# Side-chain recognition between a nanobody and a UPF0102 protein

The target is the bacterial UPF0102 protein DespoDRAFT_02889.

Target sequence: MSLGGIALGKKGERAARKLLLSRGYKILESNYSTPQFEIDIIARDVDTLCFIEVKTRTGVKKGLPREGVTTAKQKKIIMGAQYYLSLNKITNTRLRFDVVEVLYKDASHTACDITVIPNAFQGS

Starting nanobody, numbered sequentially along the chain: QVQLVESGGALVQPGGSLRLSCAASGFTSIISQMRWYRQAPGKEREWVAYIILFDGSTSYEDSVKGRFTISRDDARNTVYLQMNSLKPEDTAVYYCAKLYIDPEQELEESWGQGTQVTVSS

The predicted pose of the binder on its target:
Amino acid sequence: MSLGGIALGKKGERAARKLLLSRGYKILESNYSTPQFEIDIIARDVDTLCFIEVKTRTGVKKGLPREGVTTAKQKKIIMGAQYYLSLNKITNTRLRFDVVEVLYKDASHTACDITVIPNAFQGS
Amino acid sequence: QVQLVESGGALVQPGGSLRLSCAASGFTSIISQMRWYRQAPGKEREWVAYIILFDGSTSYEDSVKGRFTISRDDARNTVYLQMNSLKPEDTAVYYCAKLYIDPEQELEESWGQGTQVTVSS
Repeated sequence: MSLGGIALGKKGERAARKLLLSRGYKILESNYSTPQFEIDIIARDVDTLCFIEVKTRTGVKKGLPREGVTTAKQKKIIMGAQYYLSLNKITNTRLRFDVVEVLYKDASHTACDITVIPNAFQGS
Repeated sequence: QVQLVESGGALVQPGGSLRLSCAASGFTSIISQMRWYRQAPGKEREWVAYIILFDGSTSYEDSVKGRFTISRDDARNTVYLQMNSLKPEDTAVYYCAKLYIDPEQELEESWGQGTQVTVSS
């Protein structure tokens, strides 16, 4: 993590939430946590329950901008989803695991491109 | 498709014990949990217990906590409900349900046919 990584991550999460709201998502939870894991955003996209990881980056990227969520992180998100489903007694709904990429063009962090990547990984 | 078969329901005296079994067949997904429900005559079906198959976490409805224990045998694809210190209020049809995600990314809940538990002197 570079200096300011936590602050940049929070700024990216706010930008992601704003975009999702503007596209008609209903935000159910932000930073849903248990002692061992956290889900950045839980939201409804119409009738689909979405568990969303926000990835925030700045500037030129030598790797792929859409690099996937690691297998370890995927397992943590899926575990958190199961706790959410159990606590809320949820059944009979479509699930989706998404990534939202927030790319700030430079270190001023004033302008960004936001990409929603639906079905970034599977819960099955 | 997931199919569930409950067994073990019986007539017992107050204070007695029973063990219910729920054998599951069909595919398994990483999002998977087993639930027990019960329905007494004239009442709505109520949740009793669940187990999250991923990590073995369990939870119980308050009125059965300390008396009922859910457990599993992964090799047989079976969950159990051990019911101790049974009361007349526990009289109900007990249903097993499995929550899973299908290949279309739909959260599904499959139900068994139920097994009758009657607690009376």

All structures and binding effects described here come from prediction rather than measurement.

## 1. E106Y

E106Y in the binder is expected to raise affinity for the target greatly. The starting design has no reliably modelled binding mode, whereas Y106, in CDR3, lies against target strand residues N92, T93 and R94 and hydrogen-bonds to the N92 backbone. Its broad ring plausibly anchors the loop better than a flexible carboxylate. This variant becomes the baseline.

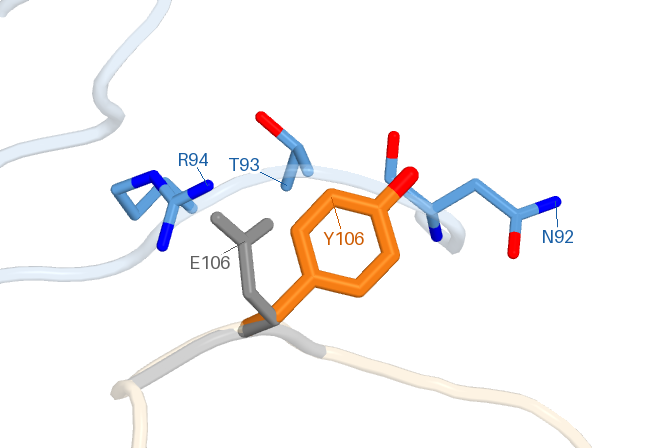
E106Y, with the old side chain in gray, the new one in orange and target N92, T93 and R94 in blue. The close-ups each come from a single predicted structure, whose polar contacts are dashed; some don't hold up in repeat predictions, and the text doesn't count them.

## 2. L107I

Engineered into the baseline, the L107I mutation roughly preserves predicted binding. In CDR3, L107 nestles among target L85, I90, T91, T93 and L95, pairing its backbone with N92 and T93. Isoleucine keeps that pairing but gives up packing against I90 and T93, while binder Q105 gains a hydrogen bond to the target's G123 backbone. These changes may offset each other. Leucine stays.

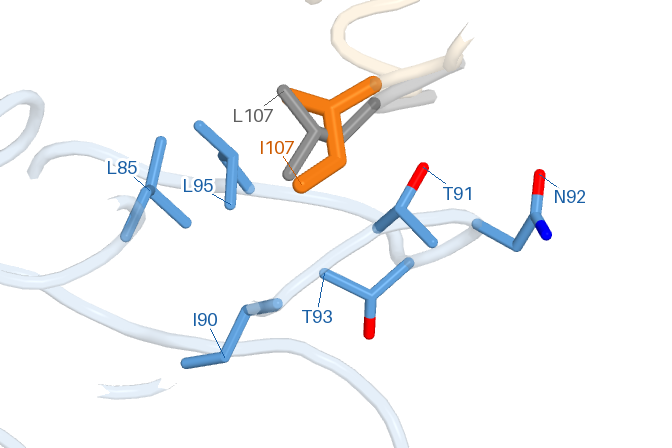
L107I among target L85, I90, T91, N92, T93 and L95.

## 3. L107E

Introducing L107E into the binder sharply lowers its predicted affinity. The complex can no longer be modelled with confidence. Leucine's neighbours include the nonpolar target residues L85, I90 and L95, which would probably offer a carboxylate little compensation for shedding its water. The baseline stands.

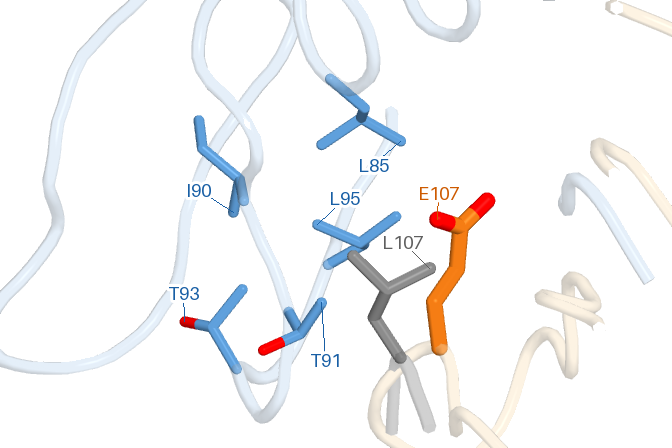
L107E laid onto the earlier pose, near target L85, I90 and L95.

## 4. I52L

The model estimates that I52L makes little difference to binding. I52, in CDR2, touches Q82 and Y83 on the target helix. Leucine retains only Y83, but binder F54 now meets both, perhaps making up the difference. The mutation is not carried forward.

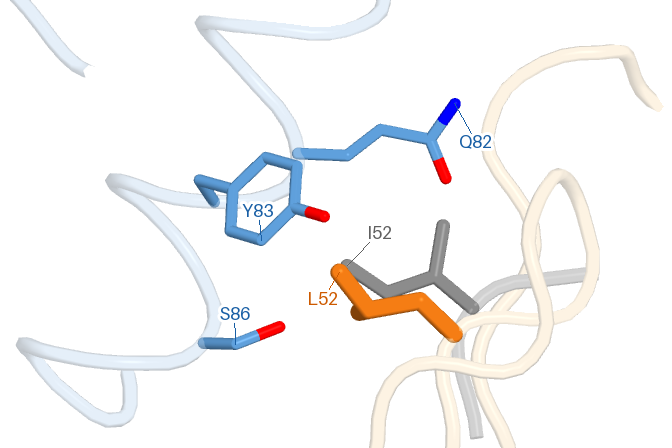
I52L beside target Q82, Y83 and S86.

## 5. D55R

D55R seems, by prediction, to hurt binding. In CDR2, D55 rests against target M79 and hydrogen-bonds to Y83. Arginine keeps the M79 contact but loses the bond, probably because it cannot replace aspartate as an acceptor for the tyrosine hydroxyl. Aspartate is retained.

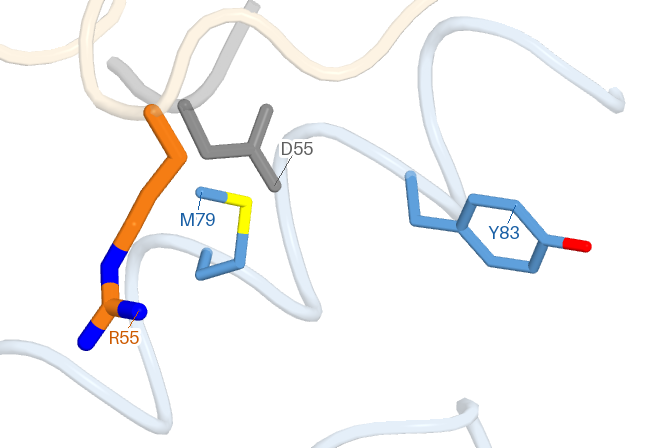
D55R beside target M79 and Y83.

## 6. I52V

Modelling suggests that, upon I52V, the binder loses affinity for the target. Valine still touches target Q82 but no longer reaches Y83. Since the tolerated leucine keeps Y83, sufficient length to meet that ring appears to matter. Isoleucine stays.

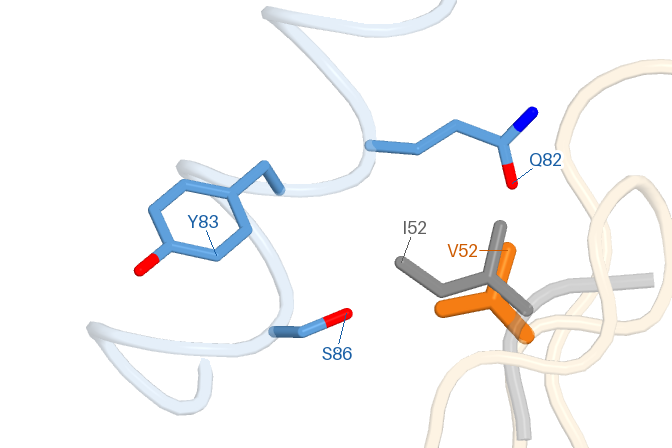
I52V beside target Q82, Y83 and S86.

## 7. Q105G

Q105G in the binder is expected to lower affinity for the target. Glycine preserves this CDR3 position's backbone pairing with target L95, but forfeits glutamine's contact with Q122 and hydrogen bond to S124. Those losses, perhaps compounded by a more flexible loop, could account for the decline. Glutamine is kept.

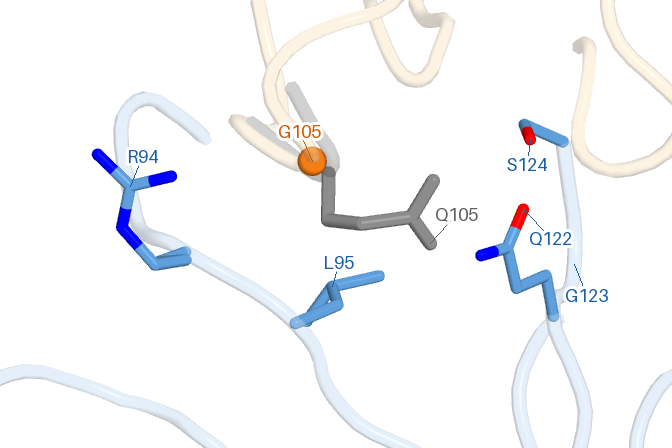
Q105G near target L95, Q122, G123 and S124.

## 8. I31Y

Engineered into the baseline, the I31Y mutation loosens modelled binding. I31, in CDR1, contacts target I78, Q82, F97 and G123 and shares a backbone hydrogen bond with G123. Tyrosine instead lies against K75, I78, G123 and S124, with its backbone bonded to Q82.

Binder I30 and S32 lose their own backbone bonds to target Q82, suggesting that the larger ring displaces the loop. New contacts from binder R35 and I101 apparently do not compensate, and the mutation is set aside.

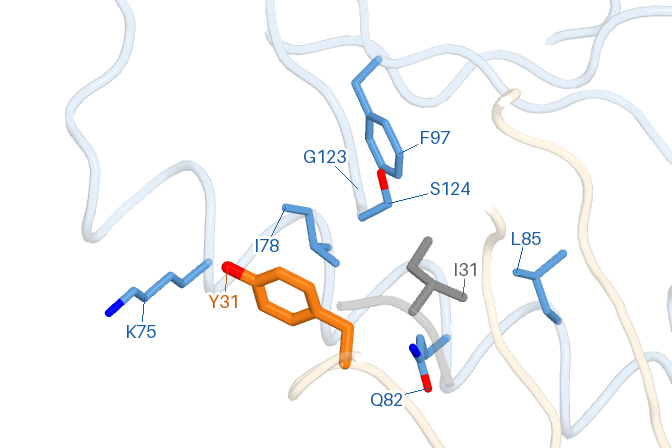
I31Y among target K75, I78, Q82, F97, G123 and S124.

## 9. I31F

Introducing I31F into the binder lowers its computed affinity. Phenylalanine keeps target I78 and Q82 but loses F97 and G123, including the backbone bond. Although binder I101 picks up target F97, binder I30 again loses its bond to Q82. Both aromatic replacements fare poorly, which points to ring bulk more than to the hydroxyl. I31 remains.

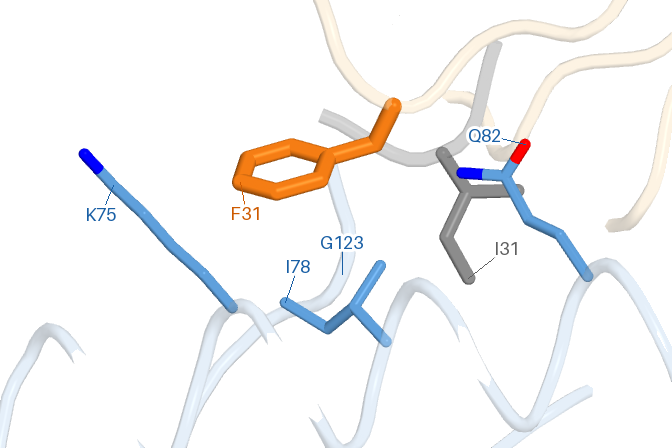
I31F, with the old binder laid onto the new pose, near target K75, I78, Q82 and G123.

## 10. I101Y

The model estimates that I101Y diminishes binding. I101, in CDR3, touches target L95 and S124. Tyrosine keeps L95 and adds a hydrogen bond to its backbone, but leaves S124. Elsewhere, binder L99 and E109 gain contacts, while I30, Q105 and L107 lose packing against target S124, Q122 and T91, respectively. Accommodating the ring may cost more than the new bonds return. The baseline is unchanged.

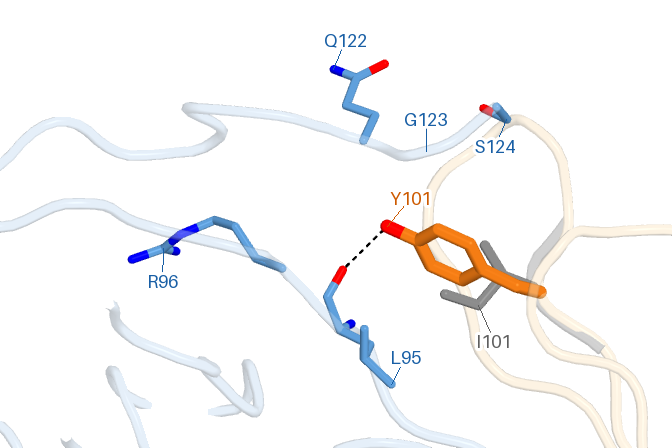
I101Y near target L95, Q122, G123 and S124.

## 11. L107Y

In the predictions, L107Y seems to hurt binding. Tyrosine keeps the backbone pairing and most of leucine's neighbours, losing packing against target T93. Binder Q105 gains a bond to target G123, and binder I30 leaves target S124. The tolerated isoleucine also loses T93 packing, so that loss alone is no explanation; the ring may simply fit less comfortably. Leucine is retained.

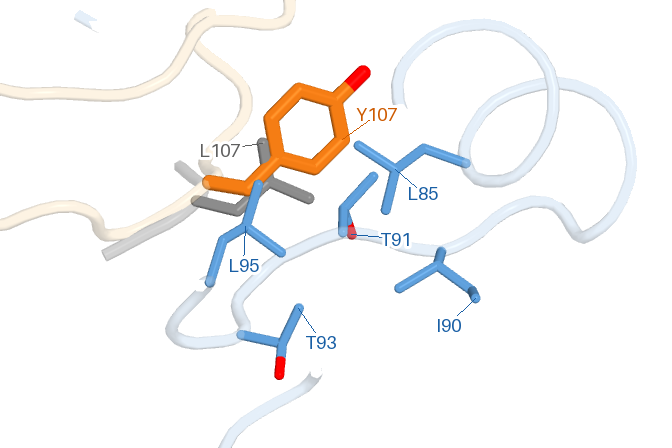
L107Y among target L85, I90, T91, T93 and L95.

## 12. Q33D

Modelling suggests that, upon Q33D, the binder gains affinity for the target. Q33, in CDR1, hydrogen-bonds to target S86 and the Q82 backbone, whereas aspartate keeps only the S86 bond. Binder I31 trades target Q82 for L85, and binder Y50 gains target L87. Binder I30 loses its bond to target Q82, and binder I101 its contact with S124.

The shorter acceptor may let nonpolar groups settle against the helix, although the contacts do not establish the cause. This variant becomes the baseline, carrying E106Y + Q33D.

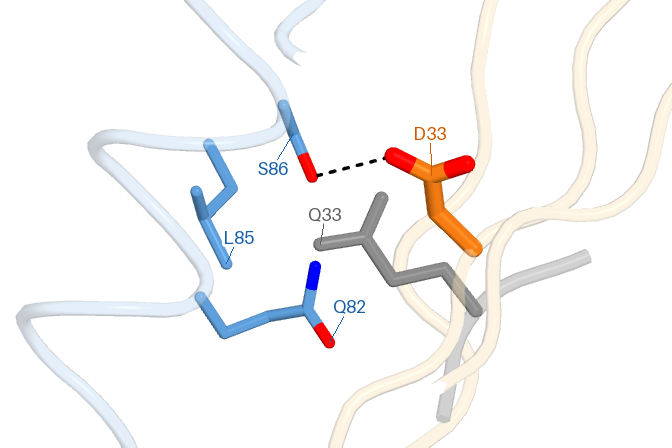
Q33D beside target Q82, L85 and S86.

## 13. Y50K

Y50K in the binder is expected to lower affinity for the target severely. Y50, in CDR2, covers target S86 and L87, and with lysine no dependable binding mode emerges. A flexible, charged chain is probably a poor substitute for a flat ring on this part of the helix. Tyrosine stays.

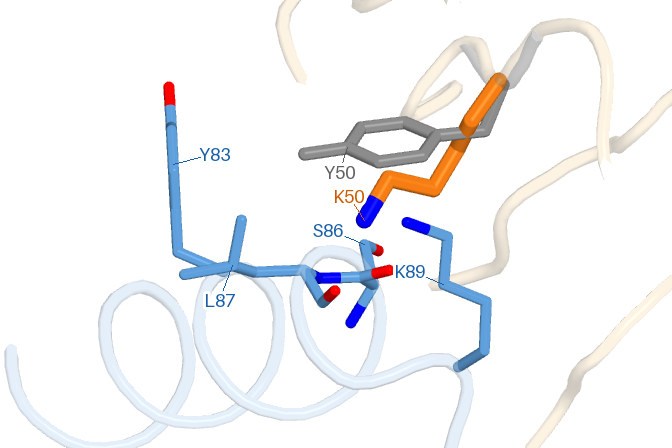
Y50K laid onto the earlier pose, near target Y83, S86, L87 and K89.

## 14. I101L

Engineered into the baseline, the I101L mutation tightens predicted binding. Isoleucine at this stage touches only target L95. Leucine keeps that contact and also reaches G123, although binder I30 loses target S124. Moving the branch away from the backbone seems to improve the fit without the bulk of tyrosine. I101L joins the baseline.

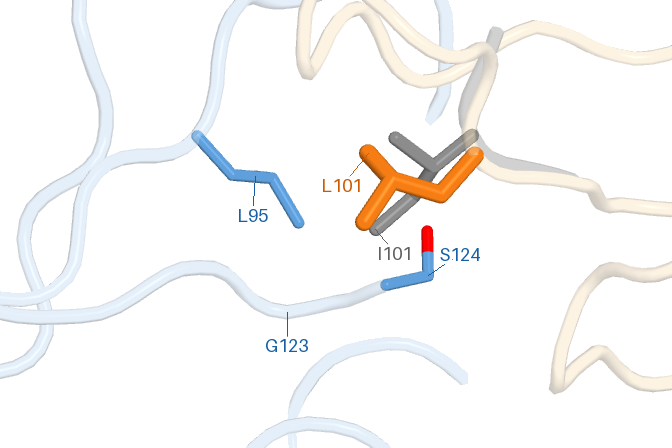
I101L beside target L95, G123 and S124.

## 15. E108T

Introducing E108T into the binder leaves its expected affinity about the same. E108, in CDR3, only grazes target N92, and threonine merely brushes T91 and N92. The position appears too peripheral for this exchange to matter. Glutamate is kept.

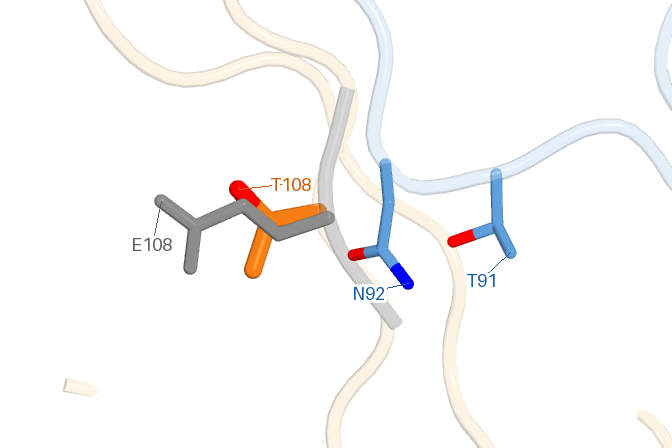
E108T near target T91 and N92.

## 16. I52N

The model estimates that I52N greatly diminishes binding. In the current baseline, I52 sits against target Q82, Y83 and S86; the asparagine variant cannot be placed reliably on the target. Together with the leucine and valine results, this suggests a need for nonpolar character as well as reach. The mutation is not adopted.

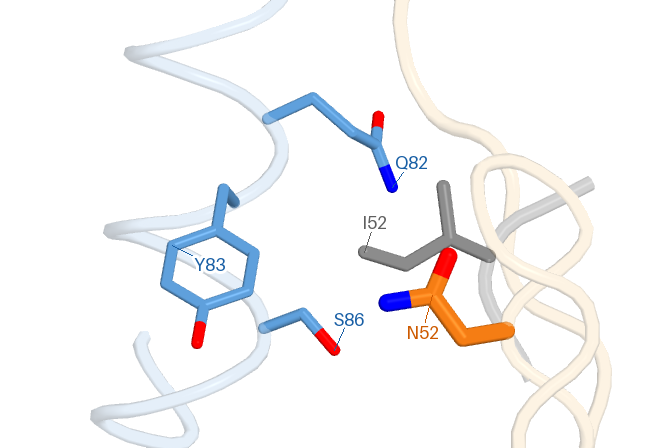
I52N laid onto the earlier pose, near target Q82, Y83 and S86.

## What the target asks of a binder

The best design in the series is Q33D + I101L + E106Y, with a confidently modelled interface and far better predicted binding than the start.

Final sequence: QVQLVESGGALVQPGGSLRLSCAASGFTSIISDMRWYRQAPGKEREWVAYIILFDGSTSYEDSVKGRFTISRDDARNTVYLQMNSLKPEDTAVYYCAKLYLDPEQYLEESWGQGTQVTVSS

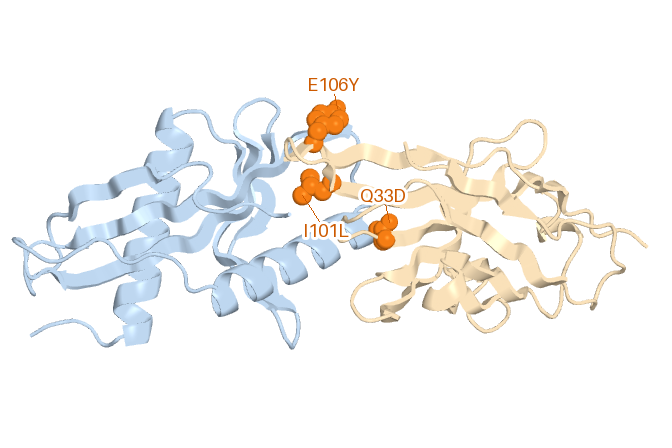
The final complex, with the target pale blue, the binder pale orange and the side chains that differ from the start as orange spheres.

Along the target strand from N92 to L95, the predictions favor a CDR3 that pairs backbone to backbone through Q105 and L107. They prefer tyrosine to glutamate at binder position 106, leucine or isoleucine at 107, and leucine at 101. Glutamine at 105 adds a polar reach to the target's C-terminal loop, while 108 tolerates threonine.

Against the target helix around Q82 to L87, they favor tyrosine at binder position 50 and isoleucine or leucine at 52, with F54 packing alongside. Aspartates at binder positions 33 and 55 supply short acceptors for the hydroxyls of target S86 and Y83.

The binder changes they disfavor are charged or polar replacements at packing sites (L107E, Y50K, I52N), aromatic rings at 31, 101 or 107, shortened side chains at 52 or 105, and arginine in place of the acceptor at 55.